# Substitutions in a nanobody directed at a PqqD family protein

The nanobody covers a largely helical surface of a PqqD family protein from Bacillales, extending onto neighbouring strands and loops. Acidic side chains lie among aromatic and aliphatic ones across this site. All structures and binding outcomes are computed, and none has been tested experimentally.

Target sequence: MKPSRDVFVQYRVINGIKYIMKNYKVFQLDEIGEMIWDSLDGETTLQQIAEKVANTYDVDVETVHNDVEVYIQELLEKKLIEVE

Starting binder: EVQLVESGGGVVQPGRSLRLSCAASGFTFSGRYMHWVRQAPGKGLEWIGNILNPENINYNPSLKSLVTISRDDSTNTLYLQMNSLRAEDTAIYYCARPKPLSDYEDPDDFYWGKGTLVTVSS

The two are predicted to dock like this:
């Protein structure tokens, strides 16, 4: 699975807080969410994203992979990303 | 599974200080917003504040002078320091983590601990 960002989603930083926006809905990104969002270029697998996050925080990759999967499912449900 | 376990509550006299802890497990703690919320007897939920990292800590303006939120990512622990406690600070104190892409106004968009009771009484 190599998800890509929906082209109509806008990215904004307001008072140092990071958001993505579509259809008048605003979603706040934490640090993990930003790392995931930045990686959704249609070329990066969920496993590669999980390895990047796990290395950044020096934590177990298996736990991170589960967190990435949950995050991706939320993005899909809200129609903020696409998968082929 | 996401688990949040608060501790450090109890009975304290007015004017004293208390530090609450929240032990987190079952998810990547680093890089997540973590929240403290309280509920006084017969009242609704009152947001205390949140923390993402040491440079991003946000407080309820009415409580800002009384509380300090911190975290230790090496031990997966969230902290709430409360000073100069008053009777109106009697409440159940909850640790909470928002679900991905939550709107923060819906309690069902959070994972909650069981809470720890703080009673401020002479």
């Amino acid at each position: 699975m190599k998800p890509s960002r929906d082209v109509f989603v806008q990215y904004r930083v307001i008072n140092g807080i990071k958001y993505i926006m579509k259809n008048y809905k605003v979603f706040q990104l934490d640090e993990i969410g930003e790392m995931i969002w930045d990686s959704l270029d249609g070329e990066t697998t969920l496993q590669q994203i999980a390895e990047k996050v796990a290395n950044t925080y020096d934590v177990d990759v298996e736990t991170v992979h589960n967190d990435v999967e949950v995050y991706i499912q939320e993005l899909l449900e809200k129609k903020l990303i696409e998968v082929e | 599974e996401v688990q949040l376990v608060e501790s450090g509550g109890g009975v304290v006299q007015p004017g004293r200080s208390l530090r609450l802890s929240c032990a987190a497990s079952g998810f990547t703690f680093s890089g997540r917003y973590m929240h403290w919320v309280r509920q006084a007897p017969g009242k609704g939920l009152e947001w205390i504040g949140n923390i993402l990292n040491p440079e991003n800590i946000n407080y309820n303006p009415s409580l800002k002078s009384l509380v300090t939120i911190s975290r230790d990512d090496s031990t997966n622990t969230l902290y709430l320091q409360m000073n100069s406690l008053r009777a109106e600070d009697t409440a159940i104190y909850y640790c909470a983590r928002p679900k991905p892409l939550s709107d923060y106004e819906d309690p069902d968009d959070f994972y909650w601990g069981k809470g720890t009771l703080v009673t401020v009484s002479s």

Numbering is sequential along each chain, not by an antibody scheme. Substitutions are always in the binder, and the starting design is the initial running best.

## S30->K and G31->Y

As a result of S30->K and G31->Y in CDR1, much predicted affinity is lost. Originally, S30 rests against target Y57, and G31 hydrogen bonds backbone to backbone with target E31 and I32. The variant cannot be placed reliably. Bulky side chains may obstruct this close approach, but neither substitution is isolated.

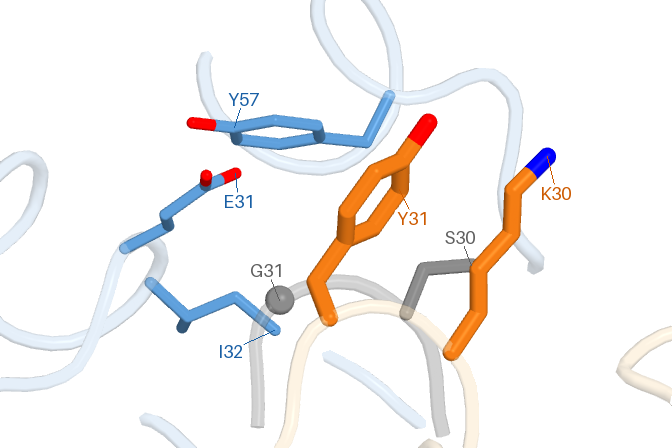
S30->K and G31->Y near target E31, I32 and Y57, with old side chains gray, new ones orange and target residues blue. These views use one predicted model apiece and draw its polar contacts as dashes; some don't hold up in repeat predictions, and the text doesn't count them.

## L52->K

Relative to the running best, L52->K in CDR2 greatly weakens the modelled association. Leucine lies against target D30 and E31, whereas lysine yields no dependable arrangement. Despite its complementary charge, lysine may be a poor replacement for a branched, nonpolar surface.

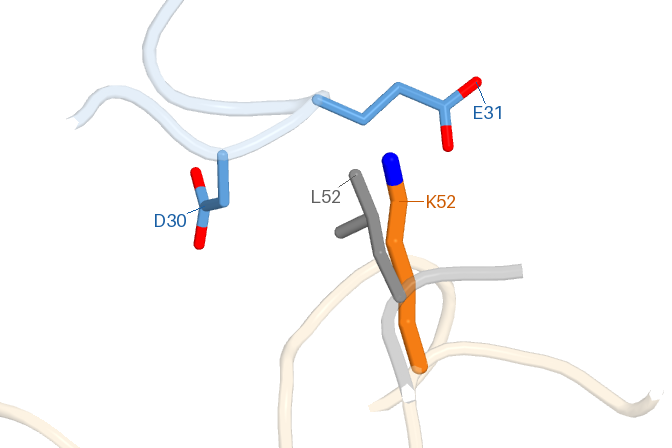
L52->K beside target D30 and E31.

## L101->P

If edited by L101->P in CDR3, the binder is predicted to bind far less strongly. Leucine nestles among target F27, Y71, E74, L75 and K78. Proline is shorter and restricts the backbone, which this version of the loop may not accommodate, although the variant's placement is uncertain.

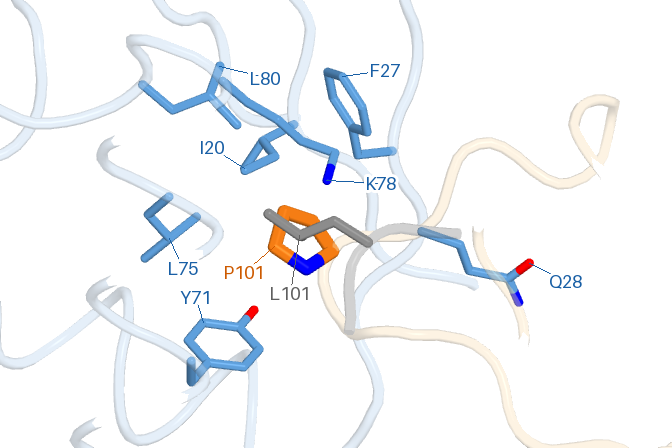
L101->P among target F27, Y71, L75 and K78.

## Y33->R and Y104->Q

Modelling Y33->R in CDR1 with Y104->Q in CDR3 suggests much poorer binding. Both tyrosines contact target Q28, and Y33 also hydrogen bonds to it and meets target D30. No trustworthy complex emerges for the variant. Flexible polar chains may replace flat rings badly, but the individual effects are unresolved.

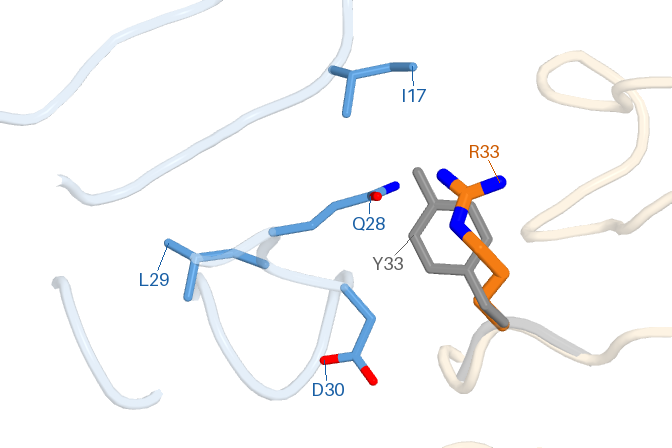
Y33->R, overlaid on the earlier design's pose, near target I17, Q28, L29 and D30.

## T28->I and Y33->Q

Following T28->I and Y33->Q in CDR1, predicted binding is far weaker. T28 touches target I32 and hydrogen bonds to target D67 through both side chain and backbone. The substitutions remove its hydroxyl and the ring that covers target Q28 and D30. The new contacts are uncertain, and either change could be responsible.

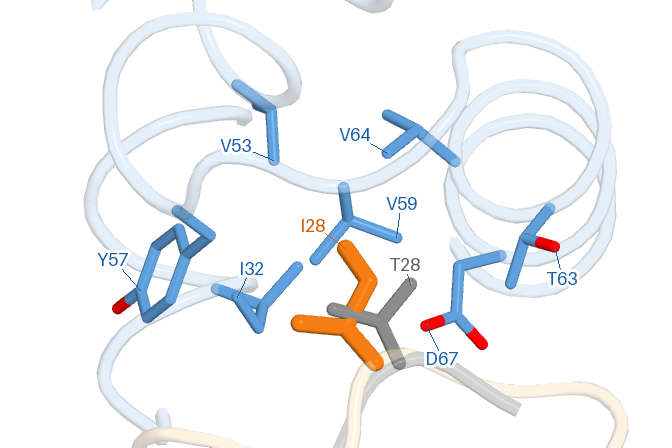
T28->I near target I32, Y57, V64 and D67.

## P100->G

One would expect the P100->G variant to bind much more weakly than the running best. This CDR3 proline sits against target V70, Y71 and E74. Glycine gives up that packing, while its backbone and that of binder L101 gain hydrogen bonds to target E74. Binder R32 also loses its salt bridge to target D67. Here the new bonds apparently fail to compensate.

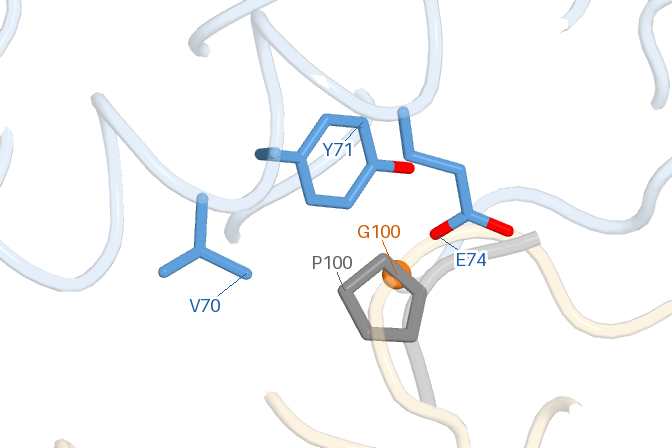
P100->G beside target V70, Y71 and E74.

## Y33->V

With Y33->V alone, computed affinity falls sharply. Valine lacks the hydroxyl and broad ring with which tyrosine engages target Q28 and D30, and the variant has no well-defined placement. Every replacement of Y33 fares badly, suggesting that tyrosine's shape and hydrogen bonding matter.

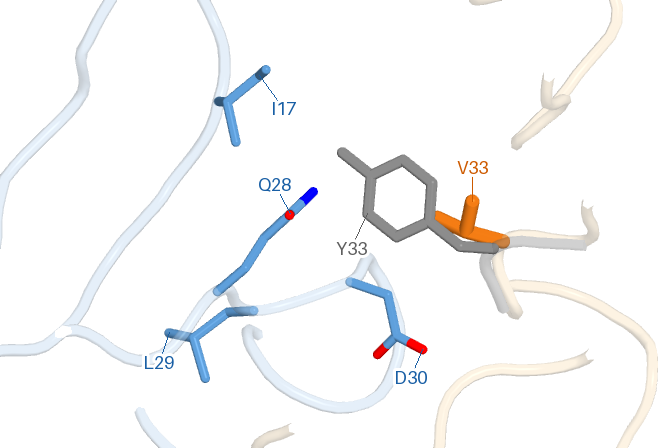
Y33->V near target I17, Q28, L29 and D30.

## G31->Y and L101->F

Relative to the running best, G31->Y with L101->F greatly weakens the predicted association. Rings replace the glycine bonded to target E31 and I32 and the leucine beside target F27, Y71 and L75. Crowding at either site is plausible, but no reliable structure distinguishes them.

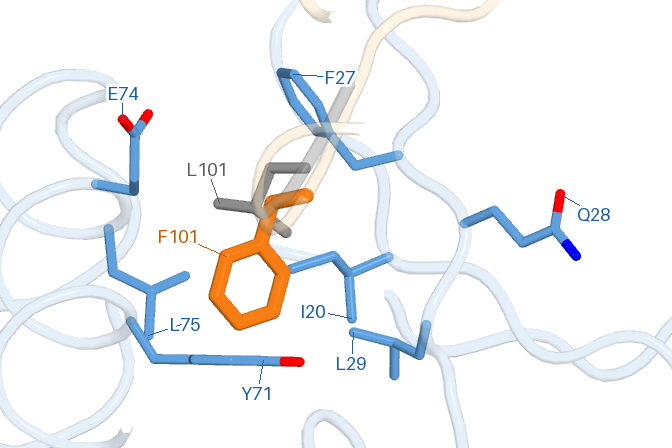
L101->F among target I20, F27, Y71 and L75.

## T28->L

If edited by T28->L, the binder is expected to bind more strongly, and this variant becomes the running best. Leucine gives up threonine's side-chain hydrogen bond to target D67, keeps the backbone one, and reaches beyond target I32 to Y57 and V64. Covering this nonpolar patch probably outweighs the lost bond. Nearby, binder R32 gains a salt bridge to target D30 and packing against target D67, while binder G31 loses its bond to target I32.

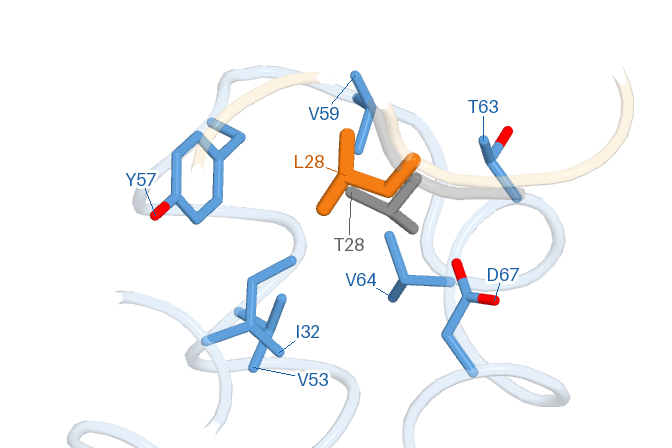
T28->L near target I32, Y57, V64 and D67.

## L101->P in the L28 background

Modelling L101->P on the new running best suggests much poorer binding. Proline retains target F27, Y71, E74 and L75 but loses K78. Neighbouring binder P100 also separates from target V70 and E74, so consecutive prolines may hold the loop in an unsuitable shape.

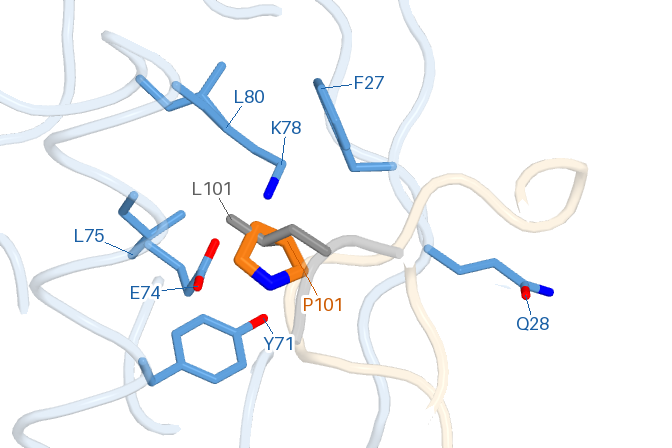
L101->P among target F27, Y71, E74, L75 and K78.

## L101->H

Following L101->H, modelled binding is far weaker. Of leucine's partners, histidine keeps only target F27, and binder P100 loses target V70. A polar ring seems poorly suited to this mostly hydrophobic patch.

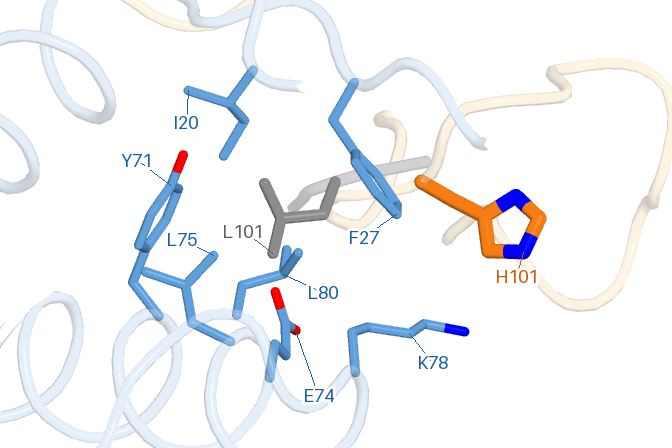
L101->H among target F27, Y71, E74 and L75.

## S102->G

One would expect the S102->G variant to bind more tightly, and it becomes the running best, retaining L28. Neither serine nor glycine at this CDR3 position contacts the target consistently. Binder G31 regains its backbone bond to target I32, while binder R32 loses packing against target D67. These distant shifts do not clearly explain the gain.

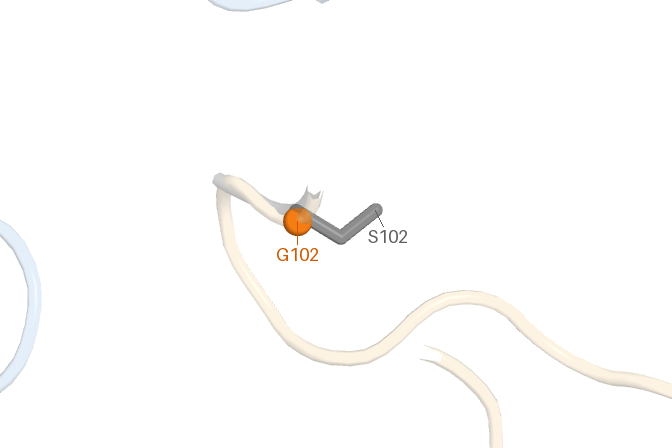
S102->G, with no target residue close enough to draw.

## P100->G and D109->S

As a result of P100->G and D109->S in CDR3, predicted affinity is gained, and both join the running best. Proline's packing against target Y71 and E74 gives way to glancing contact with these and V70. Serine grazes target E74, whereas aspartate had no stable partner.

Binder Y33 exchanges its hydrogen bond to target Q28 for contact with target L29 and a backbone bond to target D30. Binder N50 now bonds to target Q28, and binder L101 loses packing against target E74 and K78.

Removing a negative charge near target E74 may help, as may a more flexible loop. Because P100->G alone fares badly in the starting design, its effect probably depends on the other substitutions, and neither member of this pair can take sole credit.

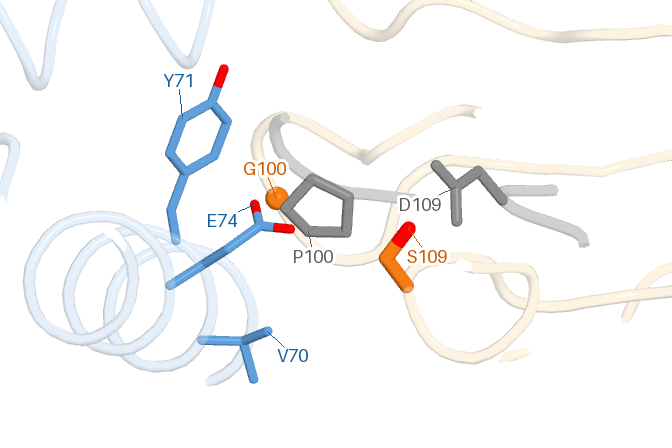
P100->G and D109->S near target V70, Y71 and E74.

## S30->A

Relative to the running best, S30->A leaves the predicted association about the same and is not carried forward. Alanine meets target Y57 as serine does, suggesting that the hydroxyl contributes little.

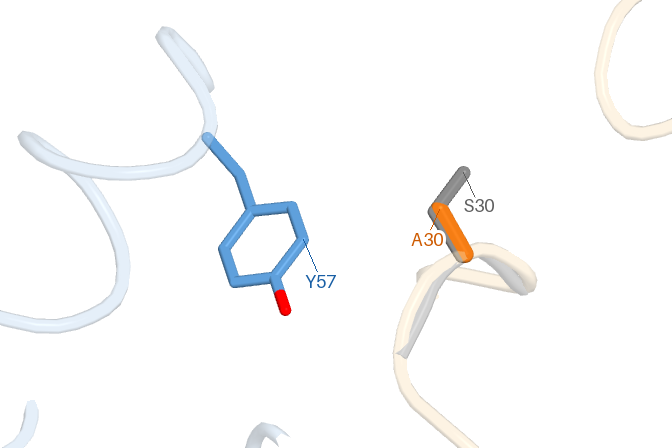
S30->A beside target Y57.

## G31->K and G102->M

If edited by G31->K and G102->M, the binder is predicted to bind less strongly. Lysine forms a salt bridge with target E31 and contacts target I32 and Y57, but glycine's backbone bonds disappear. Methionine reaches target Q28, while the backbone bond from position 102 to target E74 is lost. Binder G100 gains backbone bonds to target Y71 and E74, yet binder S30, R32 and Y33 each lose some packing. The new contacts apparently do not repay the losses, though the substitutions cannot be judged separately.

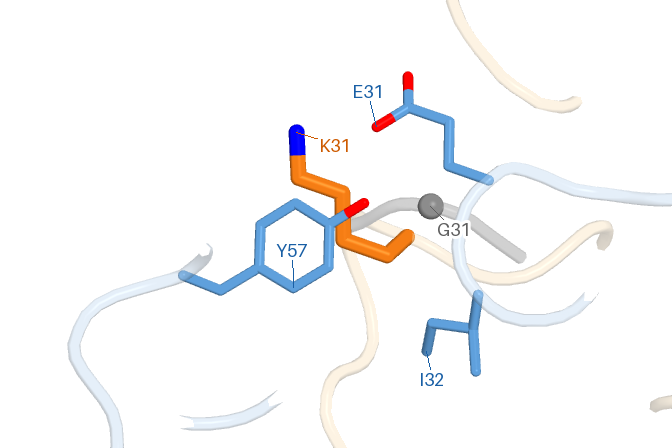
G31->K near target E31, I32 and Y57.

## L101->P between G100 and G102

Modelling L101->P in this loop suggests essentially unchanged binding, and the running best keeps leucine. Proline retains target F27, Y71 and L75 but loses I20, and the backbone bonds from positions 101 and 102 to target E74 disappear. Meanwhile, binder K99 gains contact with target V70 and E74, and binder D103 with target F27. The flanking glycines may let the loop adjust to a proline that is costly in the earlier backgrounds.

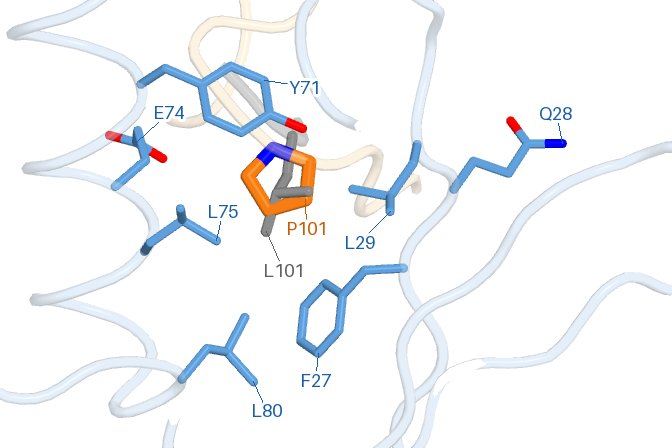
L101->P among target F27, Y71, E74 and L75.

## T28->L, P100->G, S102->G and D109->S combined

The overall best design carries these substitutions. Its interface is modelled with confidence, and its predicted binding is far better than that of the starting design.

Final binder: EVQLVESGGGVVQPGRSLRLSCAASGFLFSGRYMHWVRQAPGKGLEWIGNILNPENINYNPSLKSLVTISRDDSTNTLYLQMNSLRAEDTAIYYCARPKGLGDYEDPDSFYWGKGTLVTVSS

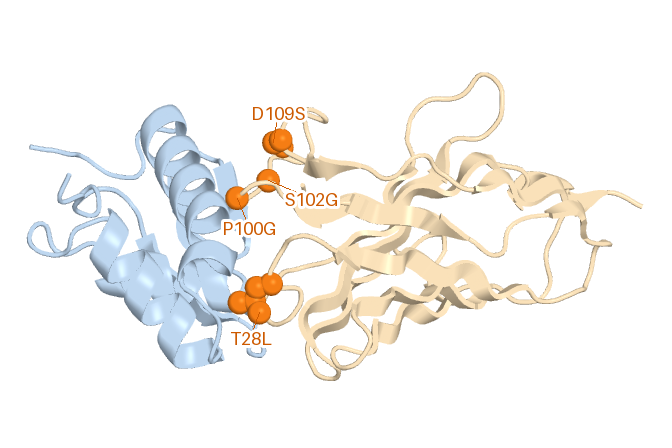
The whole final complex, with the target pale blue, the binder pale orange and side chains that differ from the start as orange spheres.

## What the target wants from a binder

In CDR1, the predictions favor leucine at 28 against target Y57 and V64, serine or alanine at 30, and glycine at 31 for backbone bonding to target E31 and I32. They favor tyrosine at 33 over target Q28, L29 and D30 and, in CDR2, leucine at 52 against target D30 and E31.

In CDR3, they favor an aliphatic side chain at 101 against target F27, Y71 and L75, with flanking glycines and serine at 109 as a combination. Modelled salt bridges join binder R32 to target D30 and D67, binder R97 to target D67, and binder D103 to target K25 and K78, although no variant tests these positions.

The predictions argue against replacing Y33, placing lysine at 52 merely because acids are nearby, and using histidine at 101 or proline there without the remodelled loop. Large side chains at 31 also appear unfavorable, though they occur only in paired substitutions.